# Designing a minibinder for Clostridium PtsN

The target is the putative PTS IIA-like nitrogen-regulatory protein PtsN from Clostridium.

Target sequence: MDITEMITINTVEFNLNLKTQGEVLEKITDILFKDNRIEDKKETLKGYIDRENECTTGIGFGLAIPHCKVESVIKPTIVCLKLNQAIDWNSLDEEPVNIIIGLAIPKKYEGTLHLEILGKLASNLMEDDFKRTLFNINDKNKLVTFLQENLMKVEE

Starting binder: GDEEAERLARRLVRMSVPEIAEYLRRNPDVEEALSILLPRVSDEKIRILVSIMRDIVREVAEELRQ

Predicted complex (target, then binder):
Amino acid sequence: MDITEMITINTVEFNLNLKTQGEVLEKITDILFKDNRIEDKKETLKGYIDRENECTTGIGFGLAIPHCKVESVIKPTIVCLKLNQAIDWNSLDEEPVNIIIGLAIPKKYEGTLHLEILGKLASNLMEDDFKRTLFNINDKNKLVTFLQENLMKVEE
Amino acid sequence: GDEEAERLARRLVRMSVPEIAEYLRRNPDVEEALSILLPRVSDEKIRILVSIMRDIVREVAEELRQ
């Protein structure tokens, strides 16, 4: 799997003025559809909603990691959104969310792909430098490069 | 406390998914343990790690039940 295909300039958006979790999840599916990552917006949106209903993806520190694995997904994709205003995500720390790292995983791929990415994200979020950089980057190209370099990073 | 939760989560994050599955066969209560420990974690970095690992463990556990 090539991380440079999973996240690109086309899957990152800044300065979004979205007000609800539903609007964010719809925006993610719109980005995915526009970039030819999914075949069916409704199926994909339902996949995100079904996952949120199992338990929140708002993990804390202003961050949410919505993810789904459905037939509609053609290519594994990471979408990163930075919101102008933090919104409610029913987060574990009861704080609102303003950074979204959304994953879309094809159903016919290995059942562990998104778990591997989530594990690498977890490892990286333990590092102060990673969190600080993620939250302070305000350039799309820099954010894409940063995530590409760190989400496939092998722990030493 | 924070130390117990961190130790468990750091152990799990170093495992591959098949290793987590084998660990869960021998330790079926891990998801519940992470769920109980999570609200007691005060350090935000450790809480994030624990919450993500709980999600991973939950999905692996669901696959084992099928």

All the structures and binding outcomes here are predicted by computer, and none has been measured.

## Along the binder's third and fourth helices

What happens when the binder takes L38Q+R58K, in helices 3 and 4? Predicted binding is about the same, so the starting sequence remains the working design. Q38 gives up leucine's contact with target L92, and K58 loses arginine's faint touch on target E54 and C55. Binder E44 also drops a hydrogen bond to the target F61 backbone. These contacts seem dispensable here.

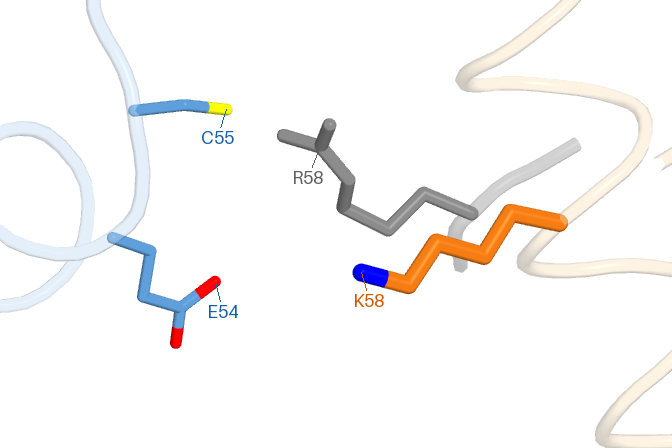
R58K near target E54 and C55, with the old side chain gray, the new one orange and target residues blue. These views use one predicted model apiece and draw its polar contacts as dashes; the text goes by what most predictions agree on, which may be fewer bonds.

What about E63R, near the end of helix 4? This mutation is predicted to improve binding greatly and joins the working design. Glutamate made no lasting contact, whereas arginine hydrogen-bonds to the backbone of target Y109, E110 and G111. Its long side chain suits a loop's exposed carbonyls, which probably outweighs the like charge of nearby target K69.

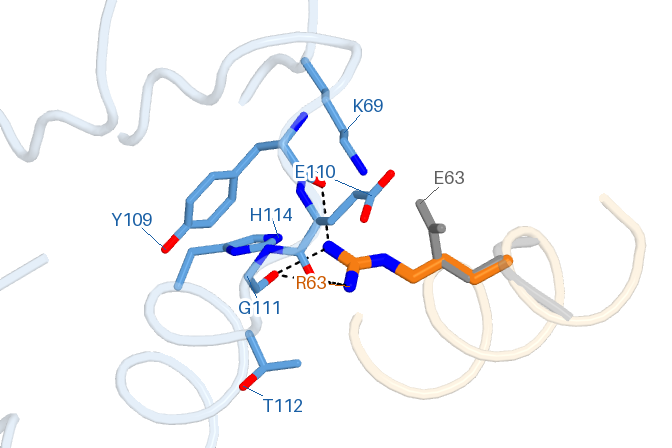
E63R with target K69, Y109, E110, G111 and H114, the old binder overlaid on the new pose.

How does K45R+E59K fare, also in helix 4? It is predicted to impair binding severely, leaving no reliable pose. Binder K45 had lain against target F61 and M126, bonded to the M126 backbone and paired with D128. Binder E59 had paired with target K69, hydrogen-bonded to H114 and rested on L115. Charge reversal beside K69 is a plausible cause, but neither mutation is isolated.

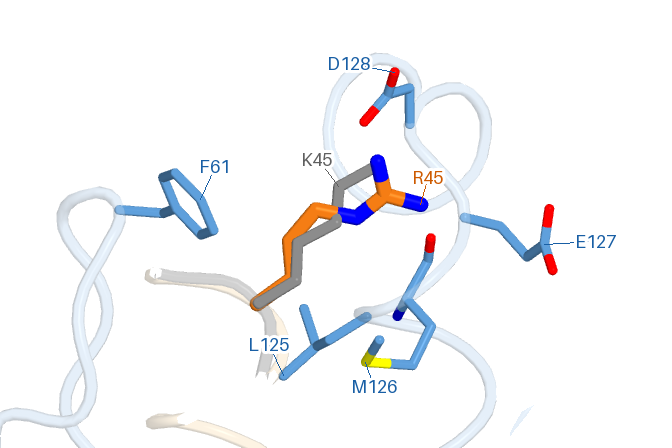
K45R with target F61, M126 and D128, the variant overlaid on the earlier design's pose.

What does R47P do, early in the same helix? Predicted binding is badly impaired, and again no dependable pose emerges. Arginine had leaned on target L92. Proline lacks a backbone amide hydrogen and may distort the helix that carries most of the interface.

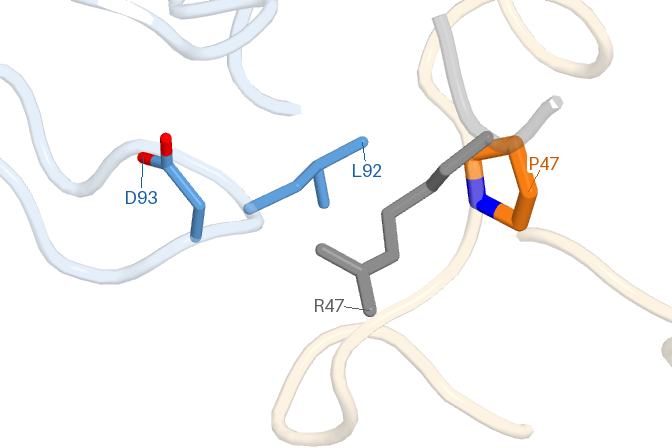
R47P beside target L92 and D93.

Does the charge reversal E44K matter? Predicted binding hardly moves, and E44 stays. Lysine keeps the contact with target F61 and loses both the contact with D93 and the like-charge pairing with it. Those changes may cancel.

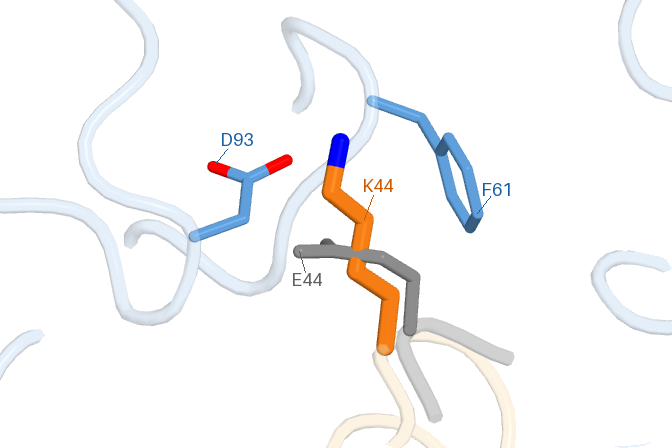
E44K beside target F61 and D93.

And R47K? This candidate leaves predicted binding essentially unchanged and is not kept. Lysine's long hydrocarbon stem rests on target L92 as arginine's did. Binder R63 loses its bond to target Y109, while binder R54 no longer sits near the like-charged target R51.

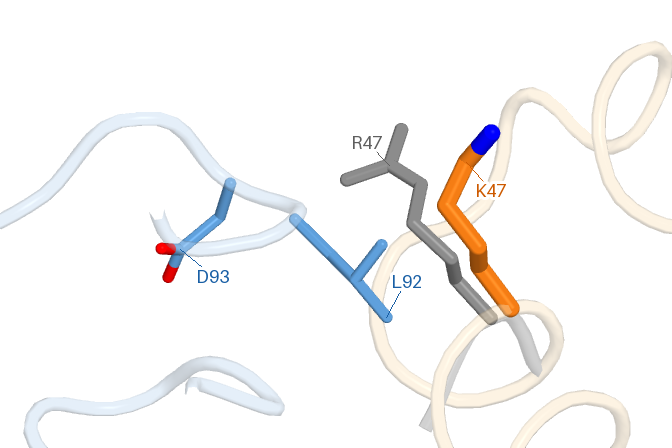
R47K beside target L92 and D93.

## Around target L115

What follows from V17Y, in binder helix 2? The mutation is predicted to impair binding. Tyrosine touches target T112 and L115 just as valine did, so the contacts offer no clear explanation. The ring may simply be too bulky.

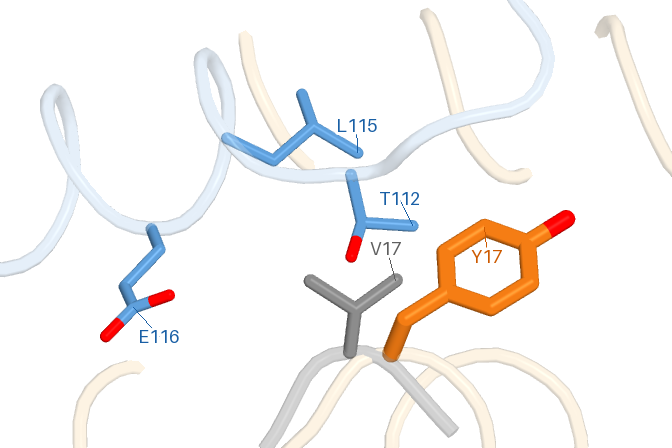
V17Y with target T112, L115 and E116.

How does I56L, a change of branching in helix 4, turn out? It too is predicted to impair binding. Isoleucine reached target L115 and L118, but leucine reaches only L115, and binder K45 loses its bond to the target M126 backbone. A side chain branched close to the backbone may fit this hydrophobic patch better.

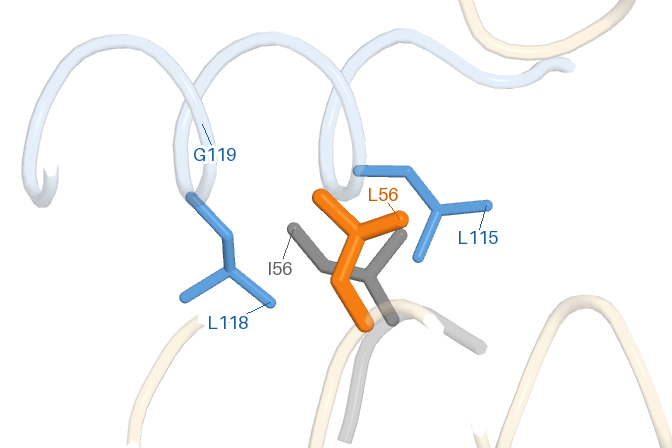
I56L with target L115, L118 and G119.

What of R10M+E59D, in helices 1 and 4? Predicted binding falls sharply. M10 loses only a glancing contact with target M126, and D59 still bonds to target K69 and H114. However, binder K45 loses its bond to target M126, binder I48 leaves target L125, and binder L49 leaves target A122. The shorter acid might pull the helix out of place, though this pair cannot establish that.

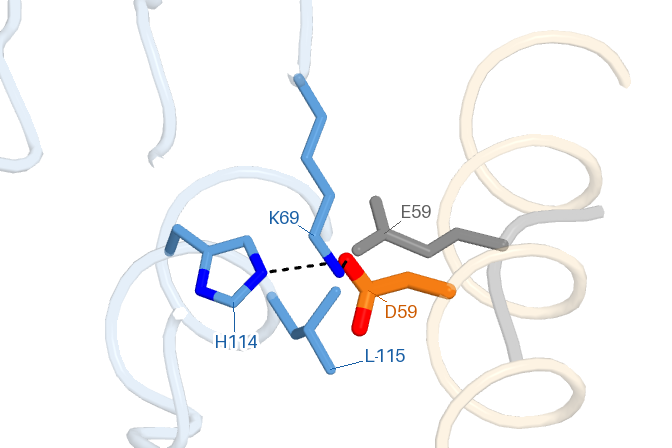
E59D with target K69, H114 and L115.

## The inner face of helix 4

What happens when I48A+I56V shrinks two side chains? The pair is predicted to improve binding, and both mutations join R63 in the working design. A48 keeps target I59 and F61 while releasing G60 and L125, and V56 keeps target L115 and L118. Binder K45 leaves target F61, but binder V13 now meets target S123, E44 forms a salt bridge with target K131, and E59 lies against target K69. Smaller residues may let the binder settle closer, although neither mutation can be credited alone.

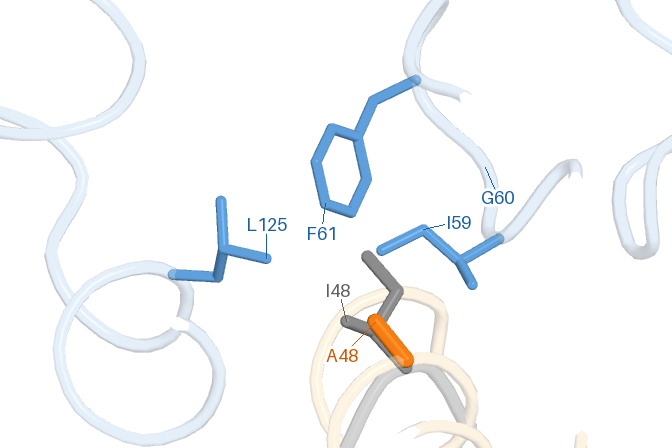
I48A with target I59, G60, F61 and L125.

Where does S51N lead? It is predicted to impair binding. Serine only grazed target I59 and L92, and asparagine grazes these and T56. That difference explains little, though a larger polar group may sit poorly by hydrophobic residues.

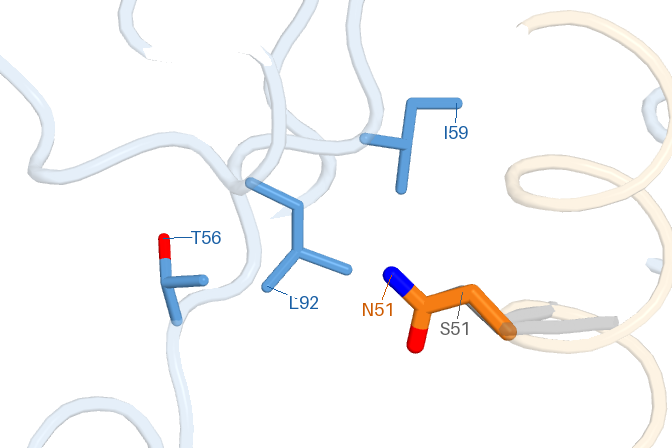
S51N with target T56, I59 and L92.

Does V60I make a difference? Predicted binding holds steady, so valine stays. The extra carbon turns a faint touch on target L115 into a firm contact, without evident benefit.

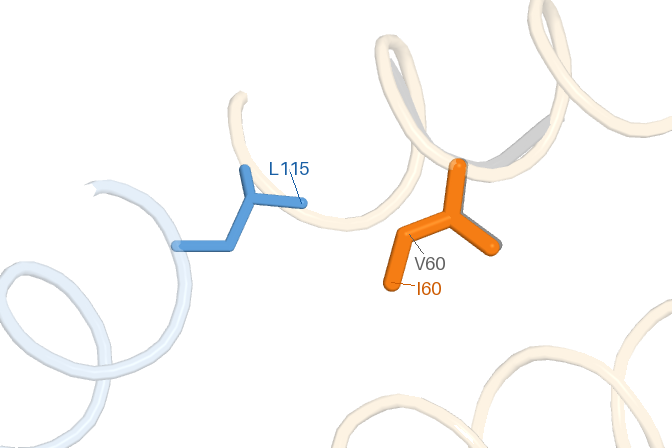
V60I beside target L115.

## The flanks of the interface

How does the binder respond to E44N+E59D? The prediction is for impaired binding. N44 stays on target F61 but, being neutral, loses the salt bridge with K131. D59 keeps its polar bonds to target K69 and H114 but no longer packs against them. Either loss could contribute.

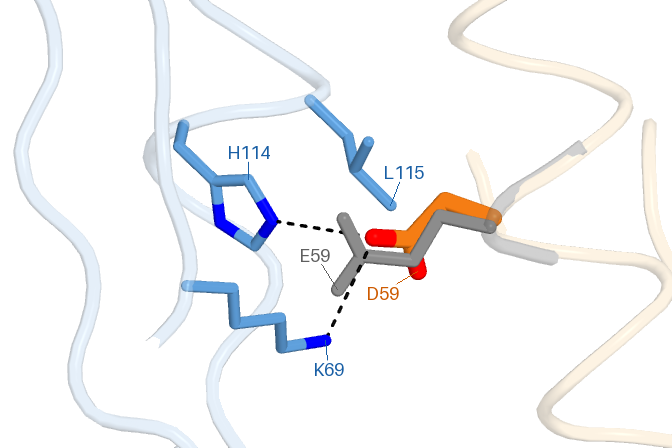
E59D next to target K69, H114 and L115.

What does R47V bring? Valine here is predicted to impair binding. It keeps target L92 but loses D93, which arginine touches in the working design. Binder K45 also loses its bond to target M126, and E59 its packing on target K69. Taken with the lysine and proline results, this suggests a preference for a long, helix-friendly, perhaps positive residue.

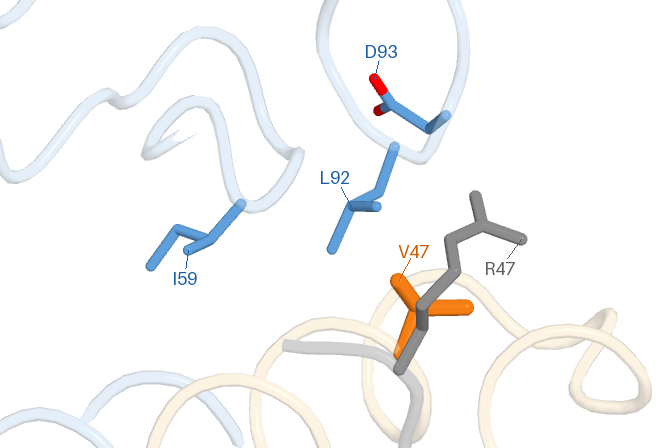
R47V with target I59, L92 and D93.

What about E44K+S51G? Predicted binding is much impaired. K44 trades target F61 and K131 for L92 and D93, bonding to the D93 backbone, while G51 makes no lasting contact. Despite some new contacts elsewhere, binder A48 leaves target F61, and binder K45 and L49 loosen their hold on target M126. Glycine may weaken the helix, but E44K cannot be cleared, because its neutral result came before the K131 salt bridge appeared.

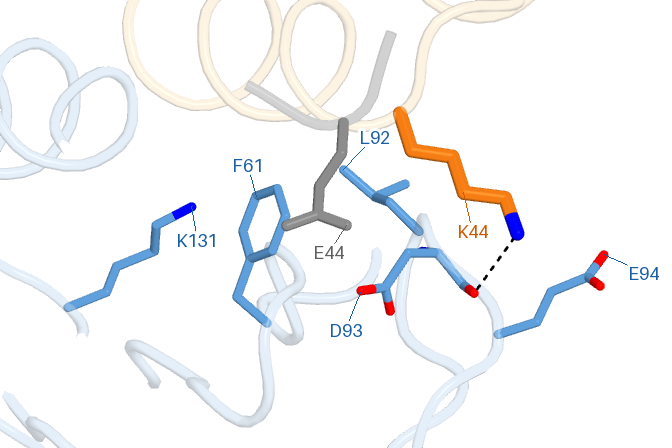
E44K with target F61, L92, D93, E94 and K131.

How does V17R+R54G compare? A large drop in binding is predicted. R17 still touches target T112 and L115, and G54 removes a like charge near target R51. Yet binder E44 loses its bridge to target K131, and K45 its bond to target M126. Bulk at position 17 or glycine within the helix could be responsible.

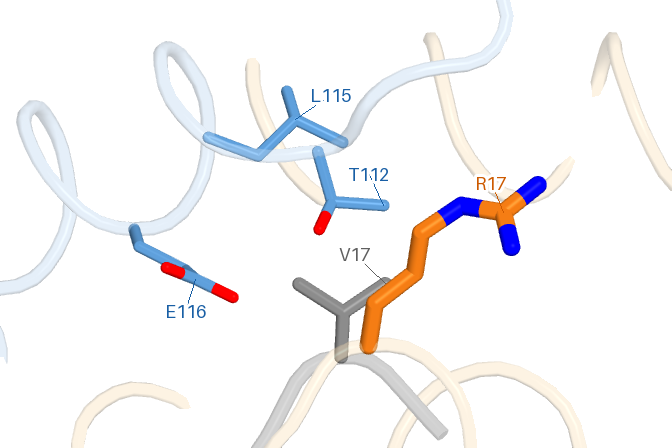
V17R with target T112, L115 and E116.

What does R10M do alone? It has no appreciable effect on predicted binding and is not kept. Only the glancing contact with target M126 disappears. This points to E59D as the likelier cause of the drop with R10M+E59D, although the working design has since changed.

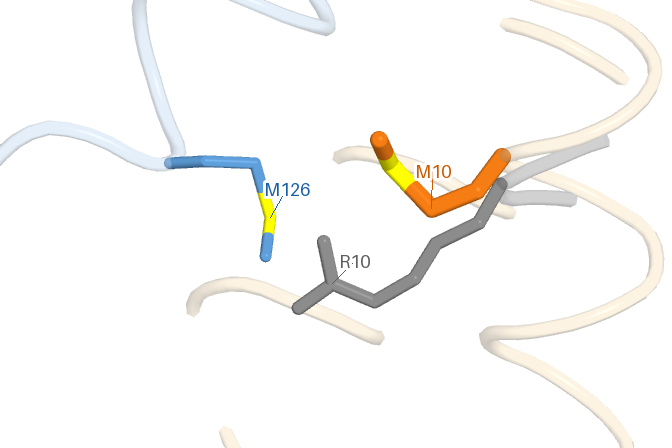
R10M near target M126.

## The hydrophobic surface and its borders

What comes of A48E+L49E? The pair is predicted to impair binding heavily, and no credible pose remains. Binder A48 had rested on target I59 and F61, and binder L49 on target A122 and M126. Burying acids against these nonpolar residues would probably strip away their water with little in return.

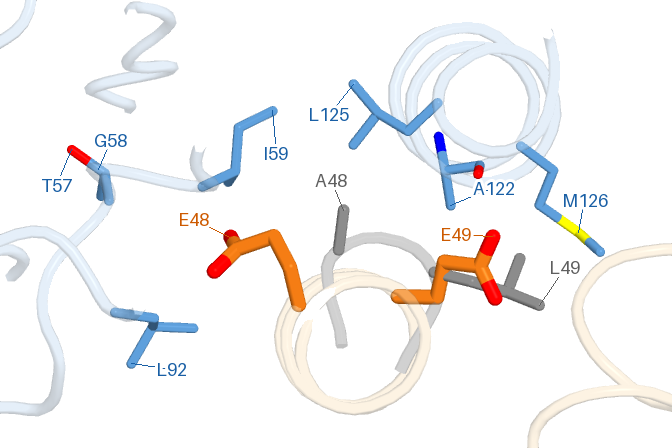
A48E+L49E with target I59, L92, A122, L125 and M126.

And V17L+E59L? Predicted binding is far weaker. L17 adds target E116 to its contacts with T112 and L115. L59 keeps target L115 but cannot form the salt bridge with K69 or the hydrogen bond to H114. Binder V13 also leaves target G119, and V56 leaves target L115. The lost polar bonds are a likely cause, though the larger residue at 17 may share the blame.

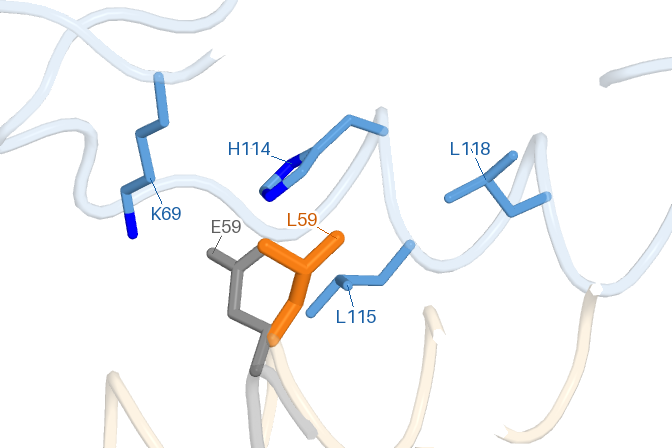
E59L with target K69, H114, L115 and L118.

## What PtsN wants from a binder

The best design carries I48A+I56V+E63R and is predicted to bind far better than the start, with a confidently modelled interface.

Final binder: GDEEAERLARRLVRMSVPEIAEYLRRNPDVEEALSILLPRVSDEKIRALVSIMRDVVREVAERLRQ

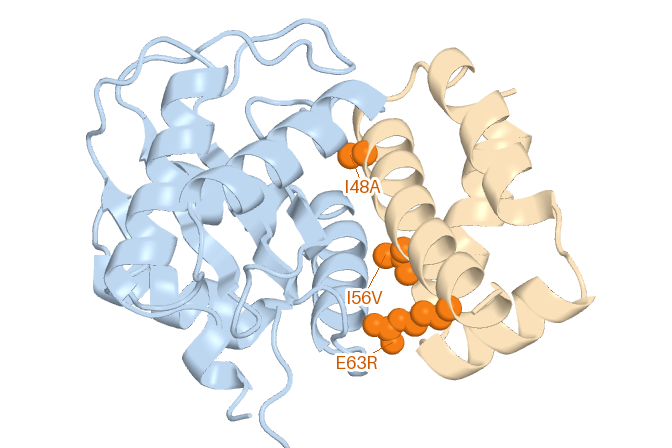
The whole final complex, with the target pale blue, the binder pale orange and side chains that differ from the start as orange spheres.

The predictions favor an intact helix 4 with a compact nonpolar face. Binder A48, L49, I52 and V56 cover target I59, F61, L115, L118, L121, A122 and M126, with alanine and valine favored as a pair. Binder V13 and V17 add support from neighbouring helices, and every candidate with a larger residue at 17 fares worse.

Around that face, the predictions favor long charged side chains. Binder R63, which reaches the backbone of target Y109 to G111, gives the clearest single gain. Binder E59 bonds to target K69 and H114, and every candidate replacing it fares worse, though each also carries another mutation. Position 47 accepts arginine or lysine against target L92. The modelled salt bridges from binder E44, K45, D55 and R58 to target K131, D128, R51 and E54 complete the rim, though their individual worth is unsettled.

The predictions argue against proline or valine at 47, asparagine at 51 and leucine at 56. On the weaker evidence of paired mutations, they also argue against acids at 48 and 49 and glycine within helix 4.